# Fitting a minibinder to a helix and loop of TodT

A surface that mixes small hydroxyl groups, hydrophobic side chains and exposed backbone poses a double problem: a binder must cover the greasy parts while replacing the water it strips from the polar ones. The site considered here, a helix and neighbouring loops on the Pseudomonas response regulator TodT, was of this kind.

Target sequence: MLNTPIISIVDDDDTVRVSLDSLVRSMGYAARTYSCAEEYLACYALDLTACLISDIRMPGMSGLQLFEELQARAMGFPVIFITASLDETPELKAREMGAVGYFKKPFKGEQLMQQVRDVLNIQTAG

Starting binder, 63 residues: GRYDRLLEKLPALFSDPEDVVFAMAMNLYREEKGTSEMPSPEAWRRLVRFALREYREYLRRRQ

In the starting model, binder helix 1 lay against target Asp13 and Thr15, the following loop ran along target residues 106 to 109, and helix 2 faced the target helix bearing Ser19 and Ser22. All structures and effects described here were computed, and none was confirmed by experiment. Each mutant was compared with its parent, the best design up to that point.

## The loops and their flanking helices

The first mutant combined alanine 23 to glycine, serine 36 to proline and methionine 38 to leucine. Predicted binding was improved. Binder position 23 only grazed target Ser19, before and after, but the second loop became engaged: Pro36 rested on target Arg25, which serine had merely brushed, and Leu38 met target Arg25 and Ser26, where methionine had made no lasting contact. This added packing may explain the gain, although the mutations were not separated here. All three were carried forward.

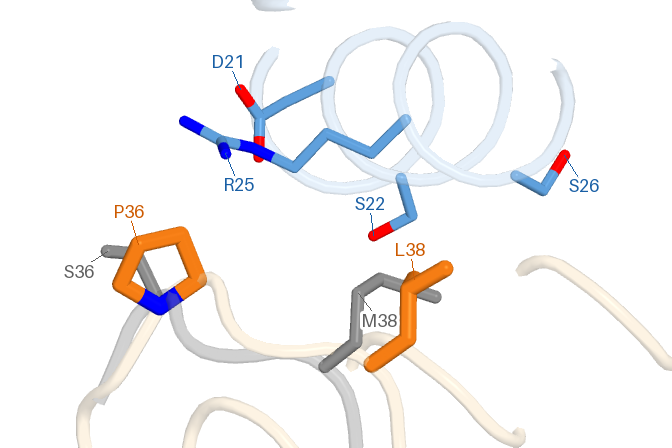
Serine 36 to proline and methionine 38 to leucine, with old side chains gray, new ones orange, and target Asp21, Ser22, Arg25 and Ser26 blue. Each close-up shows one of several predicted models, with close polar atoms joined by dashes; some don't hold up in repeat predictions, and the text doesn't count them.

Changing serine 15 to isoleucine, in the first loop, greatly reduced predicted binding. The serine had paired its backbone with that of target Phe107 and hydrogen-bonded through its hydroxyl to the backbone of Phe107 and Lys108. The mutant could not be placed reliably on the target, plausibly because isoleucine has no hydroxyl to satisfy those groups.

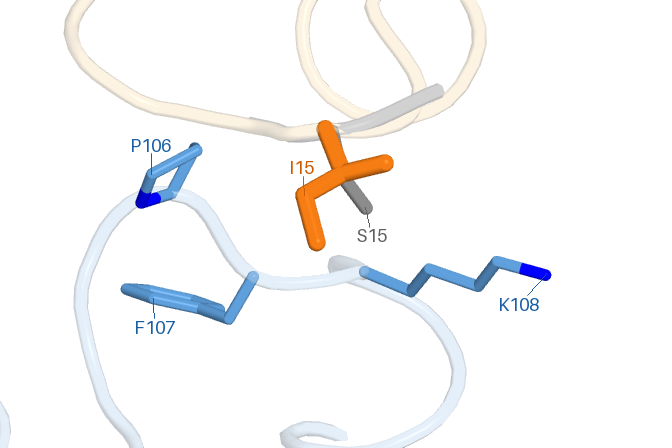
Serine 15 to isoleucine, beside target Pro106, Phe107 and Lys108.

With proline 11 to valine, in helix 1, predicted binding was improved. Both residues only skimmed target Pro106, so the contacts offered no explanation. Proline lacks the amide hydrogen that helices use, and replacing it may have steadied the approach to the first loop. Valine was retained.

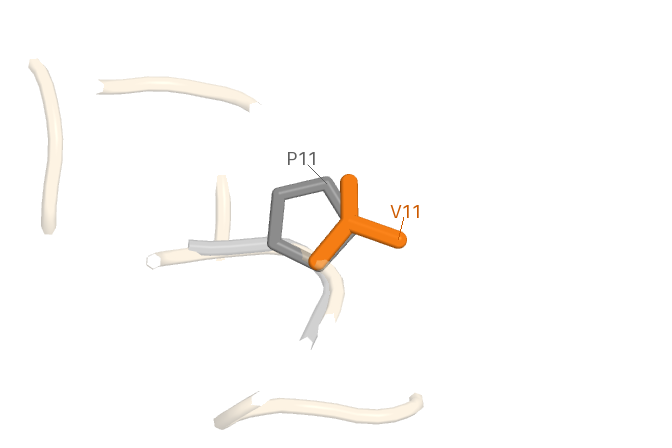
Proline 11 to valine, with no target residue close enough to draw.

## Helices 2 and 3 and their surroundings

The next mutant carried serine 15 to glycine, asparagine 27 to tyrosine and leucine 28 to phenylalanine, and its predicted binding was sharply reduced. Binder Gly15 lost the serine's hydrogen bonds to the target loop. On helix 2, Tyr27 still touched target Val18 but gave up the contact with Thr15 and the hydrogen bond to Ser19, while binder position 28 stayed outside the interface. Two polar attachments vanished together, so the cost could not be apportioned.

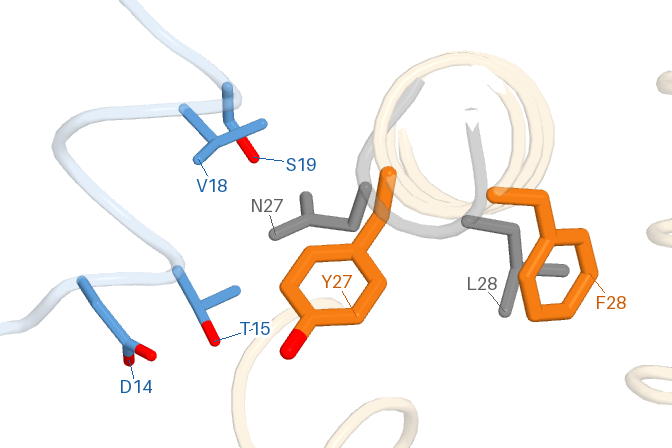
Asparagine 27 to tyrosine and leucine 28 to phenylalanine, with target Asp14, Thr15, Val18 and Ser19.

Lysine 33 to alanine left predicted binding essentially unchanged. Neither side chain at this helix 2 position made steady contact with the target, and the parent was kept.

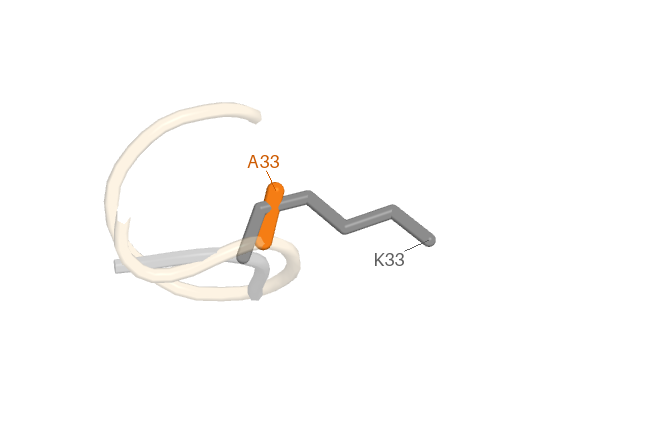
Lysine 33 to alanine, with no target residue within drawing range.

Predicted binding was also about unchanged by arginine 62 to asparagine. Near the end of helix 3, neither residue engaged the target, and the mutation was not adopted.

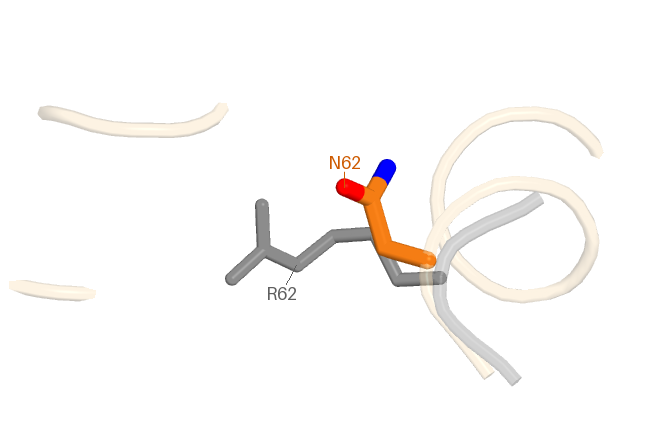
Arginine 62 to asparagine, with no target residue nearby.

Tryptophan 44 to tyrosine, also in helix 3, improved predicted binding. Neither ring held a contact with the target, but the interface shifted elsewhere. Binder Pro36 gained a backbone hydrogen bond to target Arg25, binder Leu38 gained packing on target Ser22 and renewed it on Ser26, and binder Arg30 lost its hydrogen bond to target Ser22. The smaller ring may have let the second loop settle differently. This mutant became the parent.

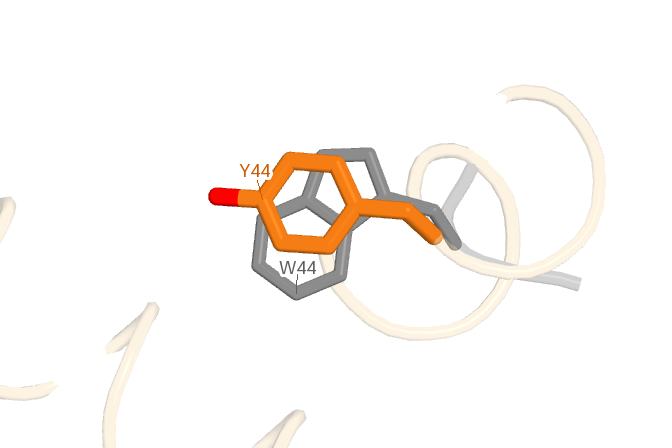
Tryptophan 44 to tyrosine, with no target residue near enough to show.

Three helix 2 mutations came together: phenylalanine 22 to leucine, methionine 26 to arginine and asparagine 27 to histidine. Predicted binding was greatly reduced, and no dependable model of the complex emerged. In the parent, Phe22 had covered target Ser22 and Leu23, Met26 had touched target Ser22, and Asn27 had bonded to target Ser19. Lost aromatic surface, added charge and altered hydrogen bonding could each have contributed.

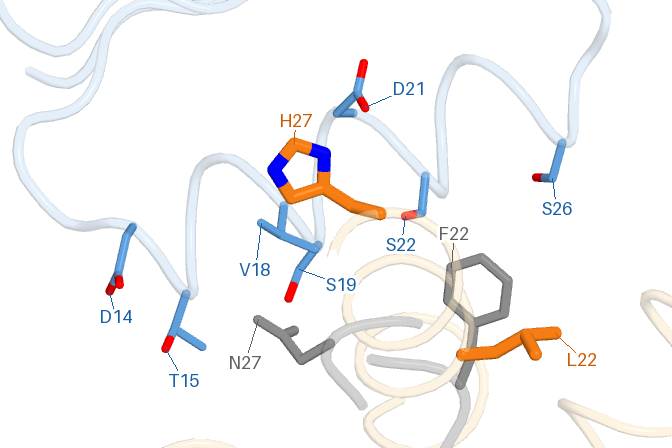
Asparagine 27 to histidine and phenylalanine 22 to leucine, laid onto the earlier design's pose, with target residues including Val18, Ser19 and Ser22.

When asparagine 27 to tyrosine was made alone, predicted binding was reduced. Tyrosine again reached only target Val18, losing Thr15 and the hydrogen bond to Ser19, and the binder's second loop shed some contacts. A short amide apparently suited the target hydroxyl better than a long phenol did.

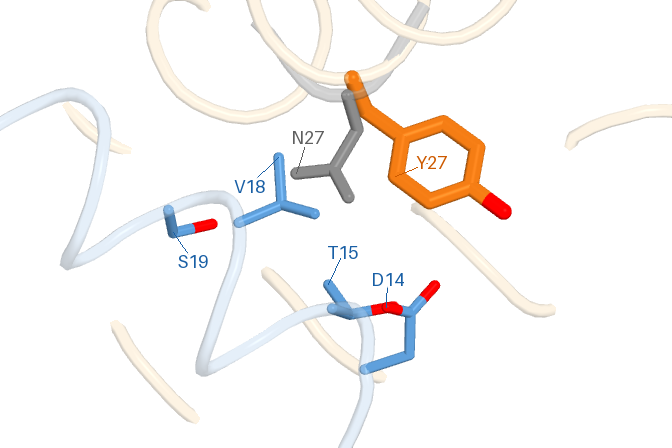
Asparagine 27 to tyrosine, facing target Asp14, Thr15, Val18 and Ser19.

Methionine 26 to phenylalanine reduced predicted binding as well. Both side chains lay on target Ser22, although binder Pro36 lost its hydrogen bond to target Arg25. The local contacts did not explain the result, but flexible methionine may have fitted where a rigid ring could not.

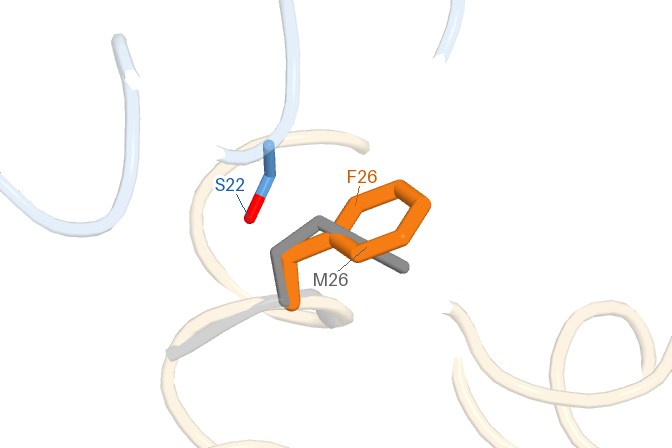
Methionine 26 to phenylalanine, against target Ser22.

## The two loops and helix 1

Reverting proline 36 to serine left predicted binding about unchanged, and proline was kept. Serine lost the hydrogen bond and packing with target Arg25, only brushing it and Asp21, while binder Arg30 recovered its bond to target Ser22. Either these changes offset each other or the proline contacts were worth little.

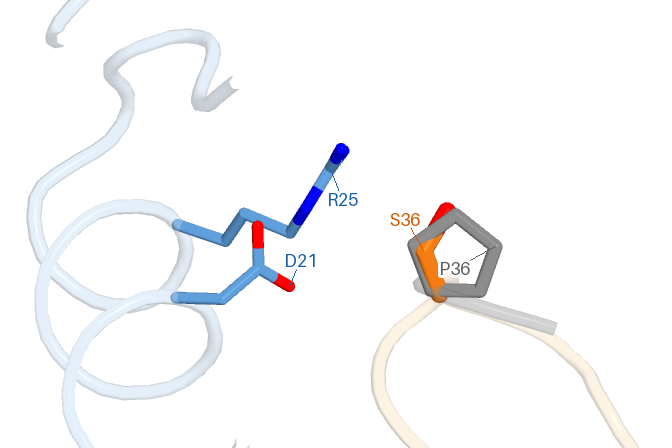
Proline 36 to serine, near target Asp21 and Arg25.

Aspartate 4 to phenylalanine, serine 15 to isoleucine and leucine 38 to glutamate together reduced predicted binding severely, leaving the binder's placement uncertain. Binder Asp4 had made no steady contact, whereas Leu38 had rested on target Ser22, Arg25 and Ser26. Isoleucine at binder position 15 had been very damaging alone, so little could be inferred about the other two mutations.

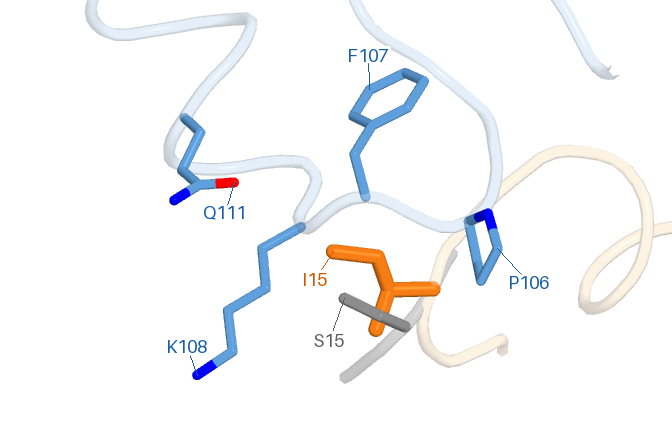
Serine 15 to isoleucine, with target Pro106, Phe107, Lys108 and Gln111.

On reverting valine 11 to proline, predicted binding was greatly reduced. Valine had scarcely touched target Pro106, yet without it no reliable complex was predicted, consistent with a role in shaping helix 1. Earlier designs had docked with proline here, so its cost may have depended on the binder's newly acquired Tyr44.

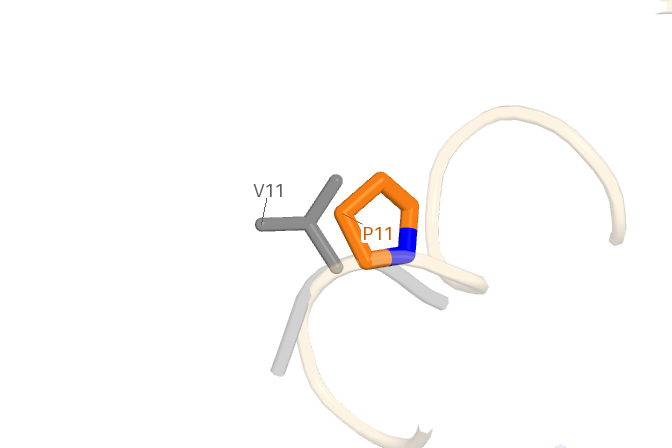
Valine 11 to proline, with no target residue close enough to appear.

Leucine 10 to isoleucine left predicted binding practically unchanged. Both isomers lay against target Thr15, suggesting that this helix 1 contact tolerated either branching pattern. Leucine remained in the parent.

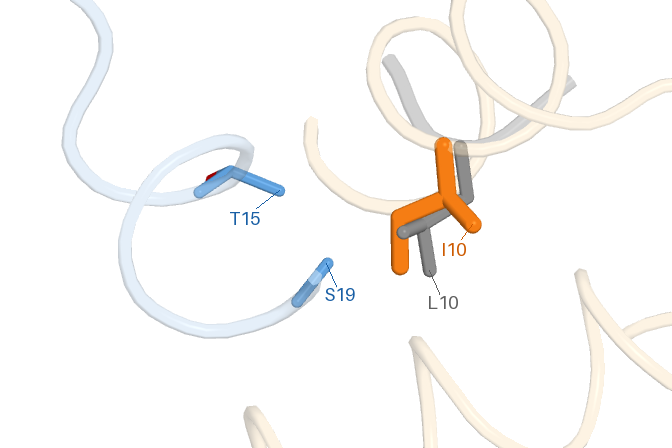
Leucine 10 to isoleucine, beside target Thr15 and Ser19.

With phenylalanine 14 to histidine, predicted binding was strongly reduced. From the first loop, the phenyl ring had bridged target Ser19, Phe107 and Gly109. Histidine made only glancing contacts, and binder Asp16 lost its packing on target Lys108. The smaller, more polar ring probably filled the space between target helix and loop poorly.

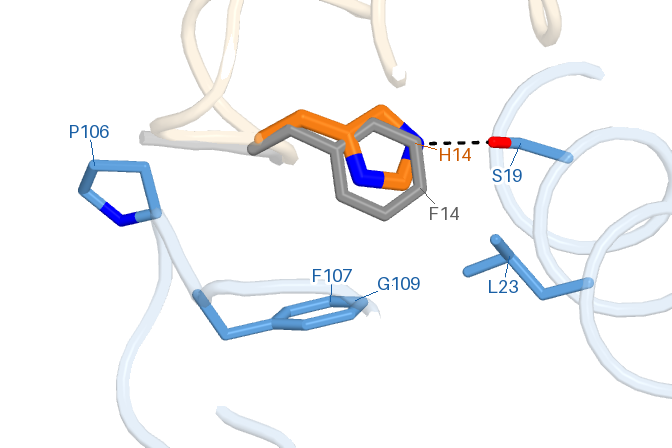
Phenylalanine 14 to histidine, among target Ser19, Leu23, Pro106, Phe107 and Gly109.

Another mutant joined serine 15 to isoleucine, phenylalanine 22 to leucine and proline 36 to serine. Predicted binding was greatly reduced. Here binder Ile15 lay along the target loop and kept the backbone pairing with Phe107, but lacked the hydroxyl's bonds. Binder Leu22 and Ser36 had no steady contacts, and Leu38 lost target Ser22 and Ser26. Backbone pairing was apparently insufficient against these combined losses.

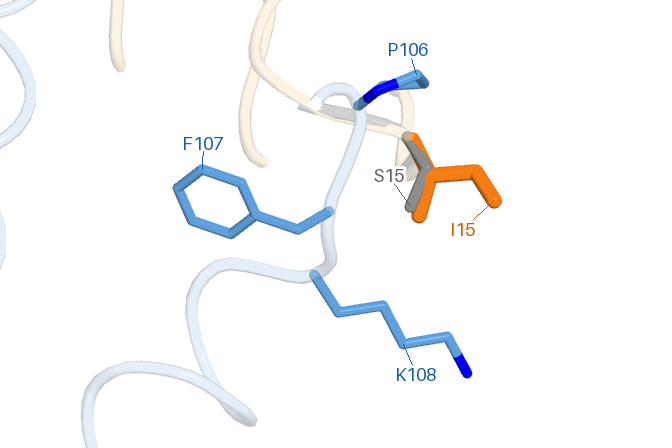
Serine 15 to isoleucine, alongside target Pro106, Phe107 and Lys108.

Combining lysine 9 to serine, phenylalanine 14 to valine and asparagine 27 to threonine sharply reduced predicted binding. Binder position 9 lost its salt bridge to target Asp13, Val14 reached only target Phe107, and Thr27 made no hydrogen bond to target Ser19. New interactions, including a salt bridge from binder Asp16 to target Lys108, did not compensate. Each shorter side chain seemed to lack reach, though none could be singled out.

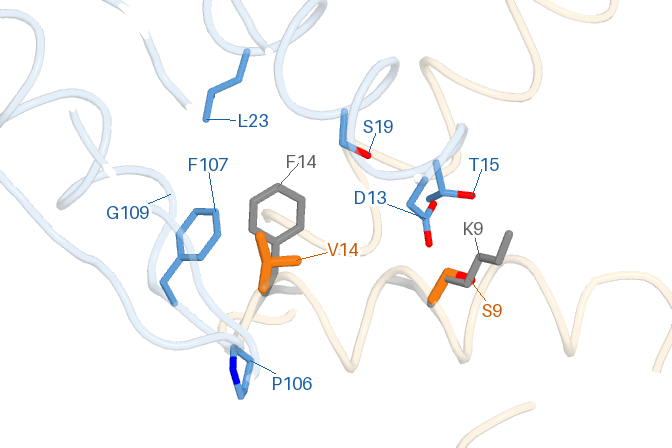
Phenylalanine 14 to valine and lysine 9 to serine, with target residues including Asp13, Thr15, Ser19 and Phe107.

For valine 11 to proline with glutamate 37 to aspartate and leucine 59 to arginine, predicted binding was greatly reduced, and the binder could not be positioned with confidence. Its Glu37 and Leu59 had lain outside the interface, and the proline, given its effect alone, could have accounted for the loss.

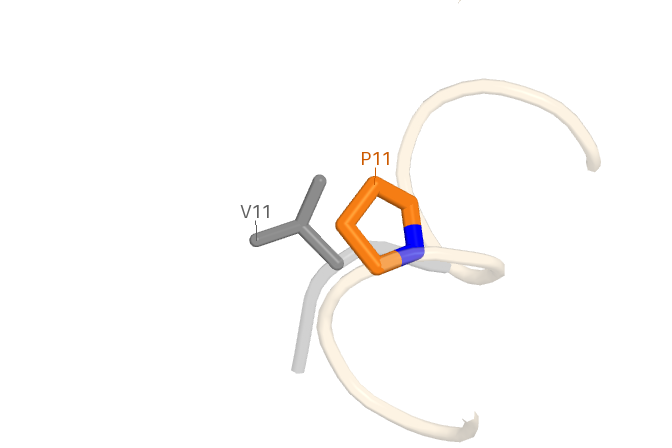
Valine 11 to proline, with no target residue in drawing distance.

## The whole interface

The best design carried alanine 23 to glycine, serine 36 to proline, methionine 38 to leucine, proline 11 to valine and tryptophan 44 to tyrosine. Its predicted binding was greatly improved over the start, and its interface was modelled with confidence.

Final binder: GRYDRLLEKLVALFSDPEDVVFGMAMNLYREEKGTPELPSPEAYRRLVRFALREYREYLRRRQ

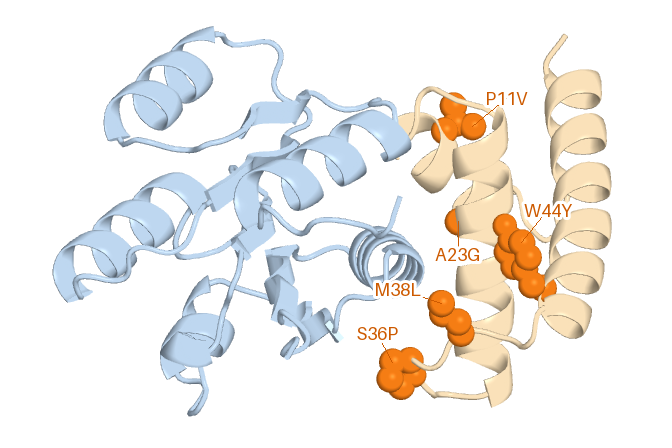
The final complex, with the target pale blue, the binder pale orange and side chains that differ from the start as orange spheres.

The predictions favored a binder whose first loop offered a large hydrophobic ring, Phe14, between the target's helix and loop, and a small hydroxyl, Ser15, to the backbone of target Phe107 and Lys108. On binder helix 2, they favored the short amide of Asn27 opposite target Ser19 and flexible Met26 over target Ser22. Binder Lys9, Phe22 and Leu38 supplied a salt bridge, aromatic cover and aliphatic packing, but were changed only in combinations, so their individual worth remained uncertain. With little or no target contact, valine at binder position 11 and tyrosine at 44 were also preferred, while positions 10, 33, 36 and 62 tolerated the single changes tried. The binder substitutions to avoid, by these predictions, were proline at 11, a smaller or more polar residue at 14, loss of the hydroxyl at 15, and bulky rings at 26 or 27.